# Editing a minibinder against a Nakamurella WXG protein

The target is a Nakamurella protein of the family "proteins of 100 residues with WXG", or possibly one domain of it.

Target sequence: MSLVGMDVDVVKGIGKDLGTQAQAIQTSINAINKLLDNAKQNWKGKDSDHFEQLWHGQYQGQMRKIQSDIEDLGKAAIKNAGEQERTSGSY

Starting binder, our first baseline: ESEAIKVLTEIESRIEDGIKKIKAFAKVADEEYADDIAEILEGLEDILEDIQDLIEEEEEEEEE

Co-folded model of the target and the binder:
């Protein structure tokens, strides 16, 4: 079997690691949102407004999509590994 | 003054770490996922570059 057809338990572990990475990206999104809430007190000027516009207009959506895509990859890897295990054992 | 740079730098580090982990997954992932992985890496690298540009712009404006 190819490298990507290796041990089911290893593939499932990698899928769980991707889920952890998706959570790390979500944490980064939350940290940026908290920064912007605090920036009205501590980060003054044109650059704070510029980043806020880019964040809400582009970056937050892109990071949420990336988070969702990574989560889906992890779930697909776990599901595919389970299906390969059942198919191999059933026939 | 430099609080914005500090937070942007922290996020830069988190995105870099995510890129490293996705590249490690790419080495073992089924070729079926190769396009999805490339799209994710491209998106993270684009965001990383924009964060780095914002850090540079913030540093230049603070010098004036």
């Amino acid at each position: 079997m190819s490298l990507v057809g290796m041990d089911v338990d290893v593939v499932k572990g990698i899928g769980k690691d991707l889920g952890t990475q998706a959570q790390a990206i979500q944490t980064s999104i939350n940290a940026i949102n908290k920064l912007l809430d605090n920036a009205k007190q501590n980060w003054k000027g044109k650059d704070s407004d510029h980043f806020e516009q880019l964040w809400h207009g582009q970056y937050q959506g892109q990071m949420r999509k990336i988070q969702s895509d990574i989560e889906d990859l992890g779930k697909a890897a776990i599901k595919n590994a389970g299906e390969q295990e059942r198919t191999s054992g059933s026939y | 003054e430099s609080e914005a740079i500090k937070v942007l730098t922290e996020i830069e580090s988190r995105i870099e770490d995510g890129i490293k982990k996705i590249k490690a997954f790419a080495k073992v992932a089924d070729e079926e996922y190769a396009d999805d992985i490339a799209e994710i890496l491209e998106g993270l690298e684009d965001i990383l570059e924009d964060i780095q540009d914002l850090i540079e712009e913030e540093e230049e404006e603070e010098e004036e």

Nothing here was measured: every structure and every effect on binding is a model's prediction.

## Step 1: Gly18→Leu + Phe25→Tyr

Problem: In the binder's first helix, Gly18 grazes target Gln21, while Phe25 rests against target Ile14 and Leu18. What would you expect these edits to do to binding?

Solution: Probably nothing, the model says, so the baseline stays. Leu18 meets target Gln21 and Ile25, and Tyr25 adds Leu73 and Ala77. Binder Val28 loses target Ile14, which may offset those gains.

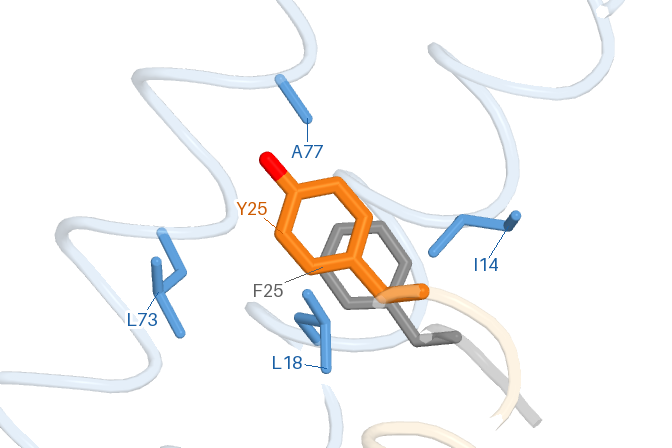
Phe25→Tyr beside target Ile14, Leu18, Leu73 and Ala77, with the old side chain gray, the new one orange and target residues blue. Throughout, dashed lines are the polar contacts of just the one model drawn; the text counts only contacts that most of the models share.

## Step 2: Leu8→Ile + Ile37→Leu + Leu44→Phe

Problem: Leu8 touches target Phe51. On the binder's second helix, Ile37 brushes target Leu73 and Leu44 meets Ile66. Is predicted binding diminished in this variant?

Solution: Yes, and the baseline stands. The model cannot place the binder reliably. All three positions stay hydrophobic, so shape is the likely trouble.

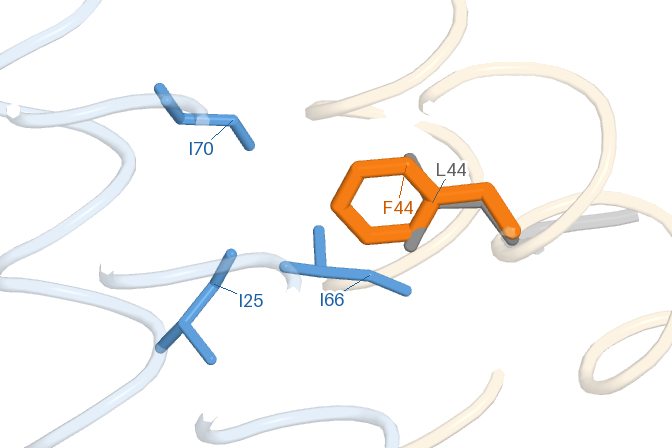
Leu44→Phe near target Ile25, Ile66 and Ile70.

## Step 3: Ala4→Gly + Leu8→Tyr

Problem: Early in the first helix, Ala4 lies against target Trp43 and Leu8 against Phe51. Does the variant hold on as well as before?

Solution: Yes, and even better in the prediction, making it the new baseline. Tyr8 spans target Trp43 and Phe51, while Gly4 hardly reaches Trp43. The binder shifts, bringing its Glu3 against target Asn42 and Trp43 and its Val7 against Trp43. Losing a methyl group may make room for the aromatic rings to nest.

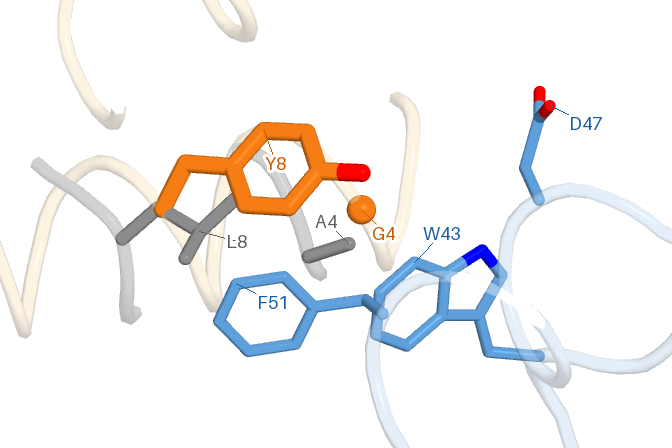
Ala4→Gly + Leu8→Tyr with target Trp43, Asp47 and Phe51.

## Step 4: Gly4→Ser + Lys21→Met + Phe25→Tyr

Problem: Gly4 skims target Trp43, Lys21 leans on Gln21, and Phe25 now contacts Ile14, Leu18 and Leu73. Do these edits make a better or a worse binder?

Solution: A far worse one by prediction, with no dependable placement, so we drop them. Tyr25 was tolerated in step 1, which casts suspicion on Ser4 or Met21, although the baseline has since shifted.

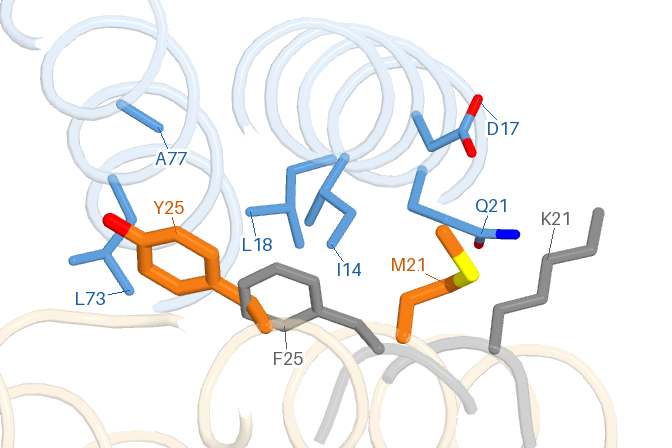
Lys21→Met + Phe25→Tyr near target Ile14, Asp17, Leu18, Gln21, Leu73 and Ala77.

## Step 5: Glu10→Ala + Ile11→Ala + Phe25→Arg

Problem: Glu10 touches target Leu35, Ile11 sits between Ile32 and Phe51, and Phe25 covers Ile14, Leu18 and Leu73. How do these edits change binding?

Solution: They sharply erode predicted binding and are discarded. No convincing complex emerges. The alanines remove packing surface and arginine brings charge to a greasy patch; either could be responsible.

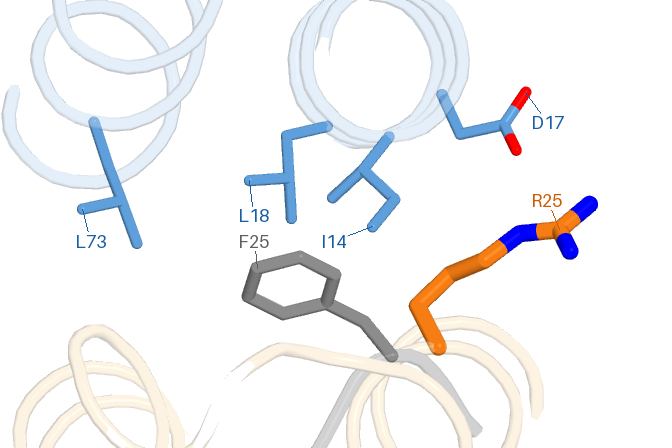
Phe25→Arg near target Ile14, Asp17, Leu18 and Leu73.

## Step 6: Glu10→Arg + Ile22→Leu

Problem: In the first helix, Glu10 lies along target Leu35 and Ile22 reaches Ile70. What should these edits do to binding strength?

Solution: Probably weaken it, by the model's account, so the baseline holds. Arg10 keeps target Leu35, but Leu22 trades Ile70 for Gln21, which binder Lys21 no longer touches. The lost hydrophobic contact or the charge reversal could explain the decline.

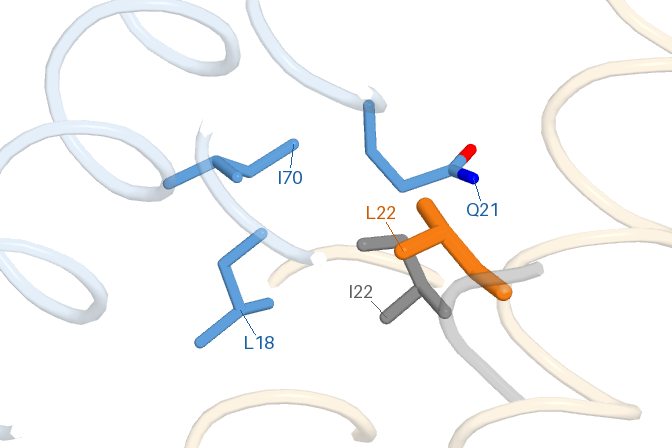
Ile22→Leu with target Leu18, Gln21 and Ile70.

## Step 7: Phe25→Trp + Leu54→Ile

Problem: Phe25 sits on target Ile14, Leu18 and Leu73, and binder Leu54, in the second helix, meets target Phe51. Is binding diminished?

Solution: Yes, greatly in the prediction, and neither edit is kept. The binder's position becomes uncertain. Tryptophan may be too bulky, or isoleucine's early branch may fit poorly against target Phe51.

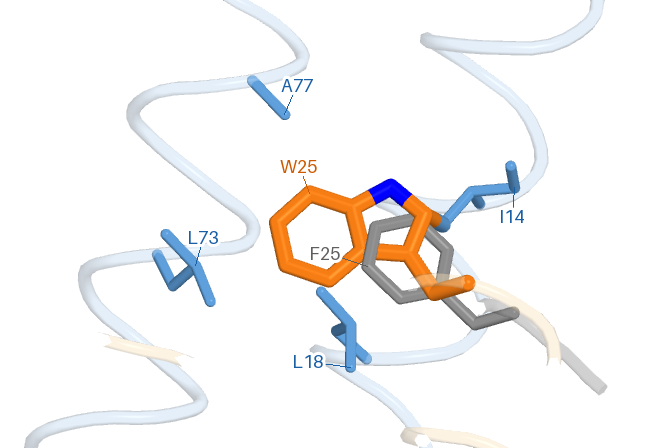
Phe25→Trp near target Ile14, Leu18, Leu73 and Ala77.

## Step 8: Gly4→Ala + Tyr8→Leu + Phe25→Lys

Problem: Gly4 grazes target Trp43, Tyr8 bridges Trp43 and Phe51, and Phe25 covers Ile14, Leu18 and Leu73. Does the variant hold on as well?

Solution: No, it is predicted to hold on less well, and we set it aside. Ala4 and Leu8 both touch target Trp43, and Leu8 retains Phe51, but Lys25 leaves the hydrophobic patch for Asp17. Undoing step 3 and vacating that patch may both cost something.

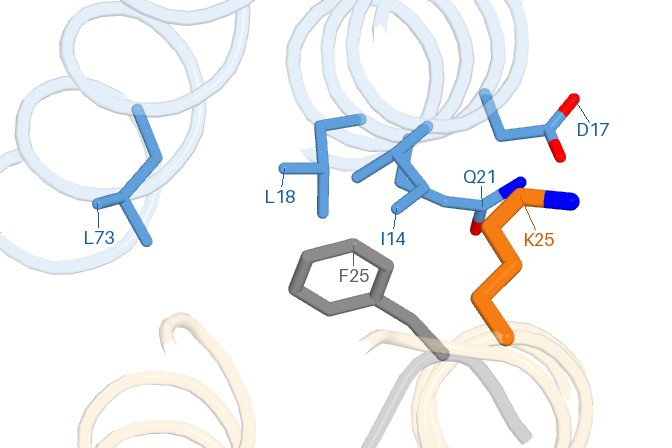
Phe25→Lys with target Ile14, Asp17, Leu18, Gln21 and Leu73.

## Step 9: Asp17→Glu + Leu44→Ile

Problem: Binder Asp17 has no lasting contact with the target, while Leu44 rests on target Ile66. Is the result a better or a worse binder?

Solution: A worse one, as computed, so the baseline remains. Glu17 still has no partner and Ile44 still meets target Ile66. The contacts do not explain the loss.

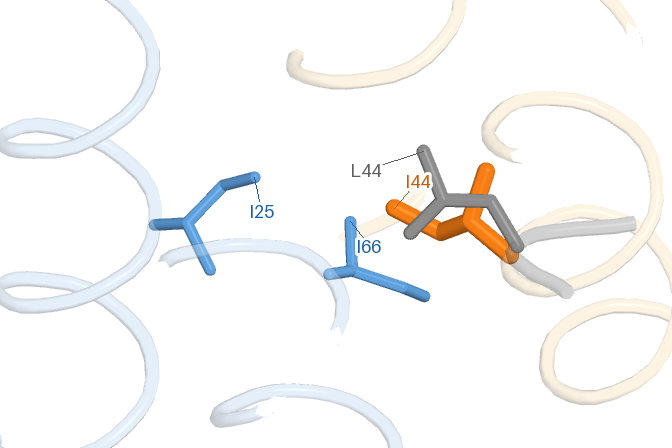
Leu44→Ile beside target Ile25 and Ile66.

## Step 10: Gly4→Leu + Asp36→Gly + Ile37→Val

Problem: Gly4 only skims target Trp43. In the second helix, Asp36 presses on target Leu73 and Ile37 brushes it. How does binding change?

Solution: Predicted binding erodes badly, and the edits are dropped. Leu4 reaches target Trp43 and Ser48, but binder Tyr8 loses Trp43 and Glu3 loses Asn42, suggesting crowding. Gly36 and Val37 both let go of target Leu73, and glycine may also loosen the helix.

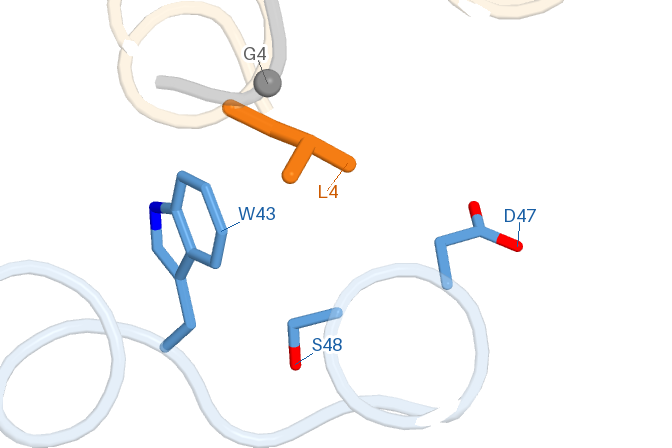
Gly4→Leu with target Trp43, Asp47 and Ser48.

## Step 11: Val7→Trp + Arg14→Met + Leu54→Val

Problem: Val7 touches target Leu35 and Trp43, Arg14 hydrogen-bonds to Ser28, and binder Leu54 meets target Phe51. What would you expect here?

Solution: Much weaker predicted binding, which leaves the baseline in place. The model finds no trustworthy arrangement. Tryptophan may overfill its site, methionine cannot replace arginine's hydrogen bond, and valine has less reach.

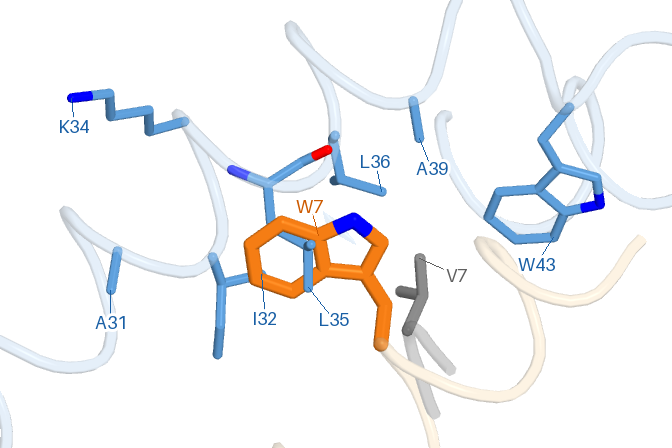
Val7→Trp, laid onto the baseline's pose, near target Ala31, Ile32, Leu35, Ala39 and Trp43.

## Step 12: Ile22→Leu + Ile37→Phe + Leu54→Phe

Problem: Ile22 contacts target Ile70, Ile37 just reaches Leu73, and binder Leu54 lies against target Phe51. Is binding diminished?

Solution: No; it is predicted to be enhanced, and this becomes the baseline. Leu22 touches target Gln21 and Ile70, Phe37 spans Leu18 and Leu73, and Phe54 gathers Phe51, Leu54 and Tyr59. The two rings plausibly fill hydrophobic space that the smaller side chains left open, though no edit is tested alone.

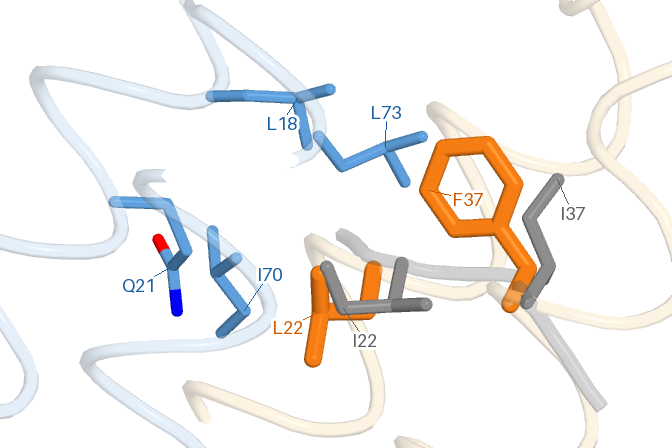
Ile22→Leu + Ile37→Phe with target Leu18, Gln21, Ile70 and Leu73.

## Step 13: Glu3→Arg + Glu10→Lys + Ile47→Val

Problem: Glu3 rests on target Asn42 and Trp43, Glu10 on Leu35, and the second helix's Ile47 on Tyr59. Does the variant hold on as well?

Solution: No, far less well in the model, which cannot settle on a placement, so we keep the baseline. This is the second setback involving a positive charge at position 10, but Arg3 or the shorter Val47 could also be responsible.

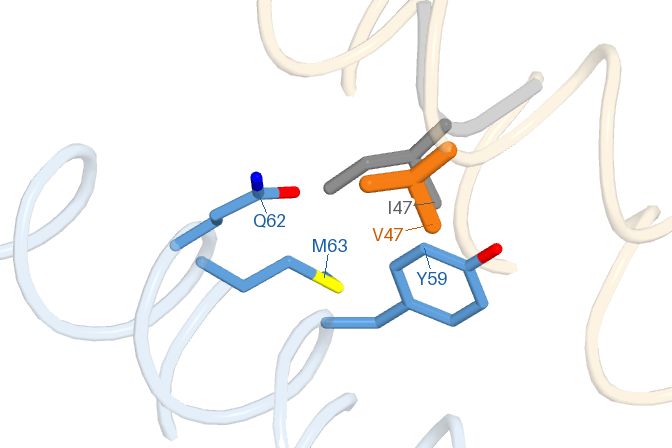
Ile47→Val near target Tyr59, Gln62 and Met63.

## Step 14: Gly18→Ala + Phe25→Ile

Problem: Gly18 grazes target Gln21, and Phe25 now lies against Asp17, Leu18 and Gln21. Do these edits give a better or a worse binder?

Solution: A better one by prediction, and both are carried forward. Ala18 lightly touches target Ile25, while binder Ile25 contacts target Ile14, Asp17 and Leu18. With Phe37 also on target Leu18, a smaller hydrophobe may fit more easily, and alanine may steady the helix.

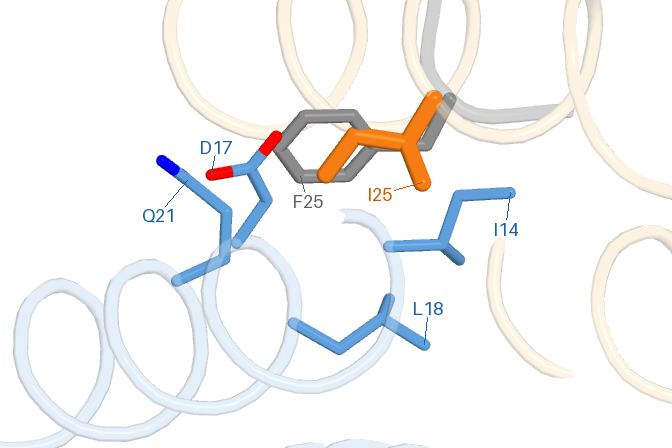
Phe25→Ile with target Ile14, Asp17, Leu18 and Gln21.

## Step 15: Glu3→Leu + Phe37→Tyr

Problem: Glu3 meets target Asn42 and Trp43, and Phe37 covers Leu18 and Leu73. How do these edits change binding?

Solution: They leave predicted binding about as it is, and the baseline too. Both new residues keep the same partners, although binder Ile25 loses target Ile14 and Phe54 loses Tyr59. Position 3 seems not to need its charge.

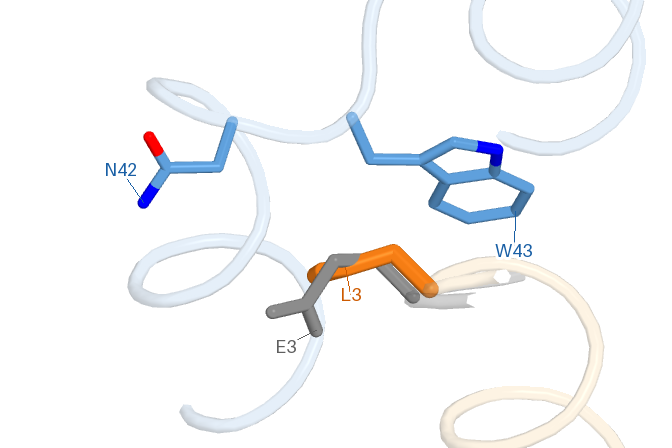
Glu3→Leu beside target Asn42 and Trp43.

## Step 16: Arg14→Val + Leu44→Phe + Phe54→Tyr

Problem: Arg14 hydrogen-bonds to target Ser28, Leu44 touches Ile66, and Phe54 nestles among Phe51, Leu54 and Tyr59. What should happen to binding strength?

Solution: It is predicted to fall steeply, so nothing is kept. Phe44 adds target Ile25 and Met63, but Val14 loses the hydrogen bond, and Tyr54 leaves its cluster to graze His50. That hydrophobic site may have no place for a hydroxyl.

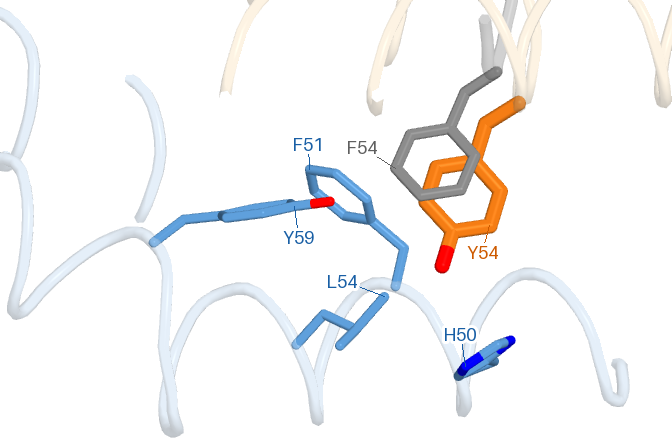
Phe54→Tyr with target His50, Phe51, Leu54 and Tyr59.

## Step 17: Ile11→Phe + Leu44→Phe + Asp50→Ile

Problem: Ile11 contacts target Ile32 and Phe51, Leu44 meets Ile66, and Asp50 hydrogen-bonds to Tyr59. Is binding diminished?

Solution: Yes, severely in the prediction, and the baseline stays. Phe11 adds target Trp55 and Met63, and Phe44 adds Ile25. However, Ile50 cannot hydrogen-bond to target Tyr59, and binder Ile47 loses that ring altogether. The missing bond or an overfilled core may outweigh the extra contacts.

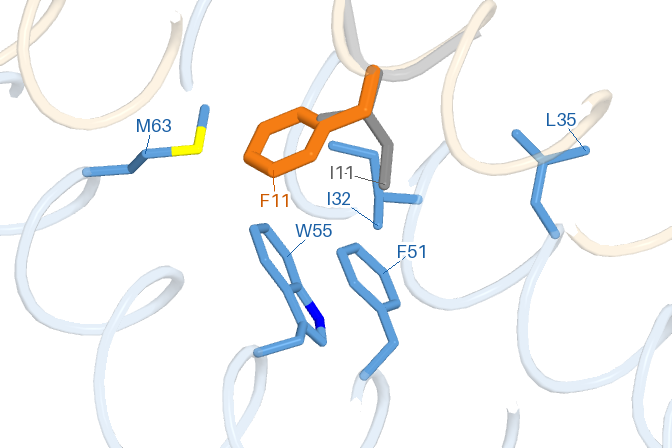
Ile11→Phe among target Ile32, Leu35, Phe51, Trp55 and Met63.

## Step 18: Leu22→Ile + Ala29→Ser + Gly43→Ser

Problem: Leu22 touches target Gln21 and Ile70, while Ala29 skims Ile14 and Gly43 skims Ile66. Does the variant hold on as well?

Solution: Yes, about as well in the model, so the baseline is unchanged. Ile22 keeps both partners, Ser29 still skims target Ile14, and Ser43 settles against Ile66, while binder Ile25 loses Ile14. Position 22 appears to accept either isomer here.

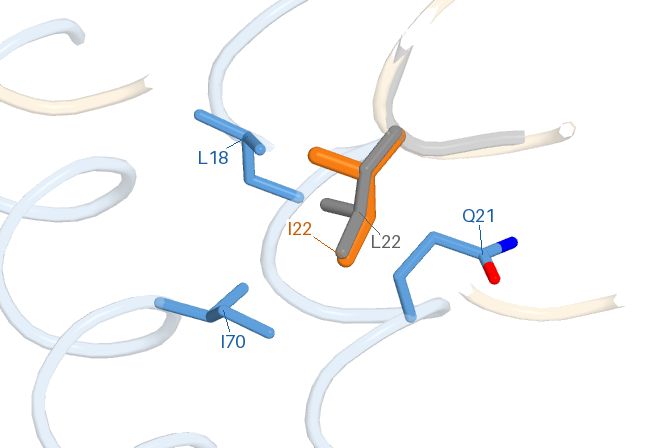
Leu22→Ile with target Leu18, Gln21 and Ile70.

## Step 19: Glu3→Val + Val28→Lys + Glu32→Leu

Problem: Glu3 lies against target Asn42 and Trp43, and Val28 against Ile14. Glu32, in the loop between the binder's helices, has no stable partner. Do these edits make a better or a worse binder?

Solution: A better one, as predicted, and all three are kept. Val3 retains its partners, Lys28 forms a salt bridge with target Asp17, and Leu32 reaches Met1, Met6 and Val11. The charge pair and the new hydrophobic patch probably outweigh the lost contacts with target Ile14.

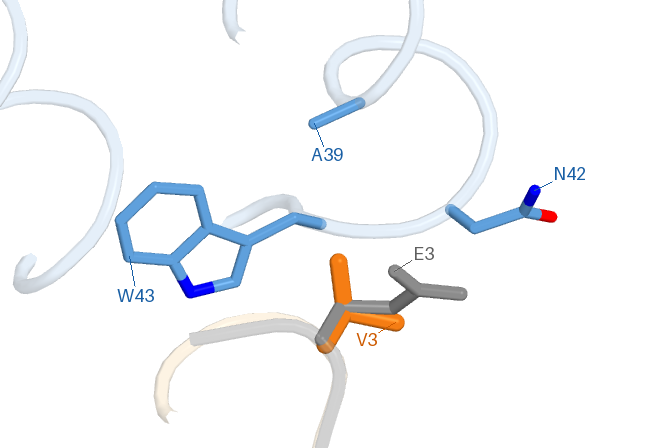
Glu3→Val beside target Ala39, Asn42 and Trp43.

## What this target wants

The best design combines steps 3, 12, 14 and 19. It is predicted to bind far better than the start, with a confidently modelled interface.

Final binder: ESVGIKVYTEIESRIEDAIKKLKAIAKKADELYADDFAEILEGLEDILEDIQDFIEEEEEEEEE

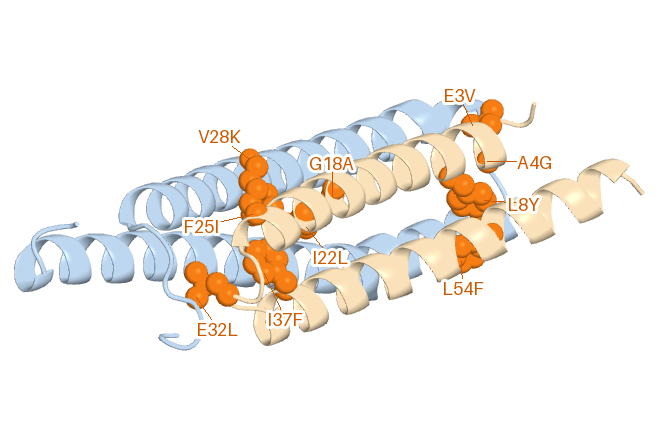
The final complex, with the target pale blue, the binder pale orange and side chains that differ from the start as orange spheres.

The predictions favor a long hydrophobic face built from both binder helices. At one end, Tyr8 and Phe54 engage the target's aromatic Trp43, Phe51 and Tyr59, supported by Val7, Ile11 and a tiny Gly4. In the middle, medium-sized Leu22, Ile40 and Leu44 cover target Ile66 and Ile70. At the other end, Ile25 and Phe37 share target Leu18, while Leu32 reaches the target's N-terminal residues.

The favored design also has three polar anchors: Arg14 to target Ser28, Asp50 to target Tyr59, and Lys28 to target Asp17.

Because edits came in groups, the cautions are inferences. The predictions argue against enlarging positions 4, 7, 11 and 44, placing positive charge at 10, placing charge or tryptophan at 25, using isoleucine, valine or tyrosine at 54, and giving up the hydrogen bonds at 14 and 50. They favor side chains that fit their sites over those that simply touch more of the target.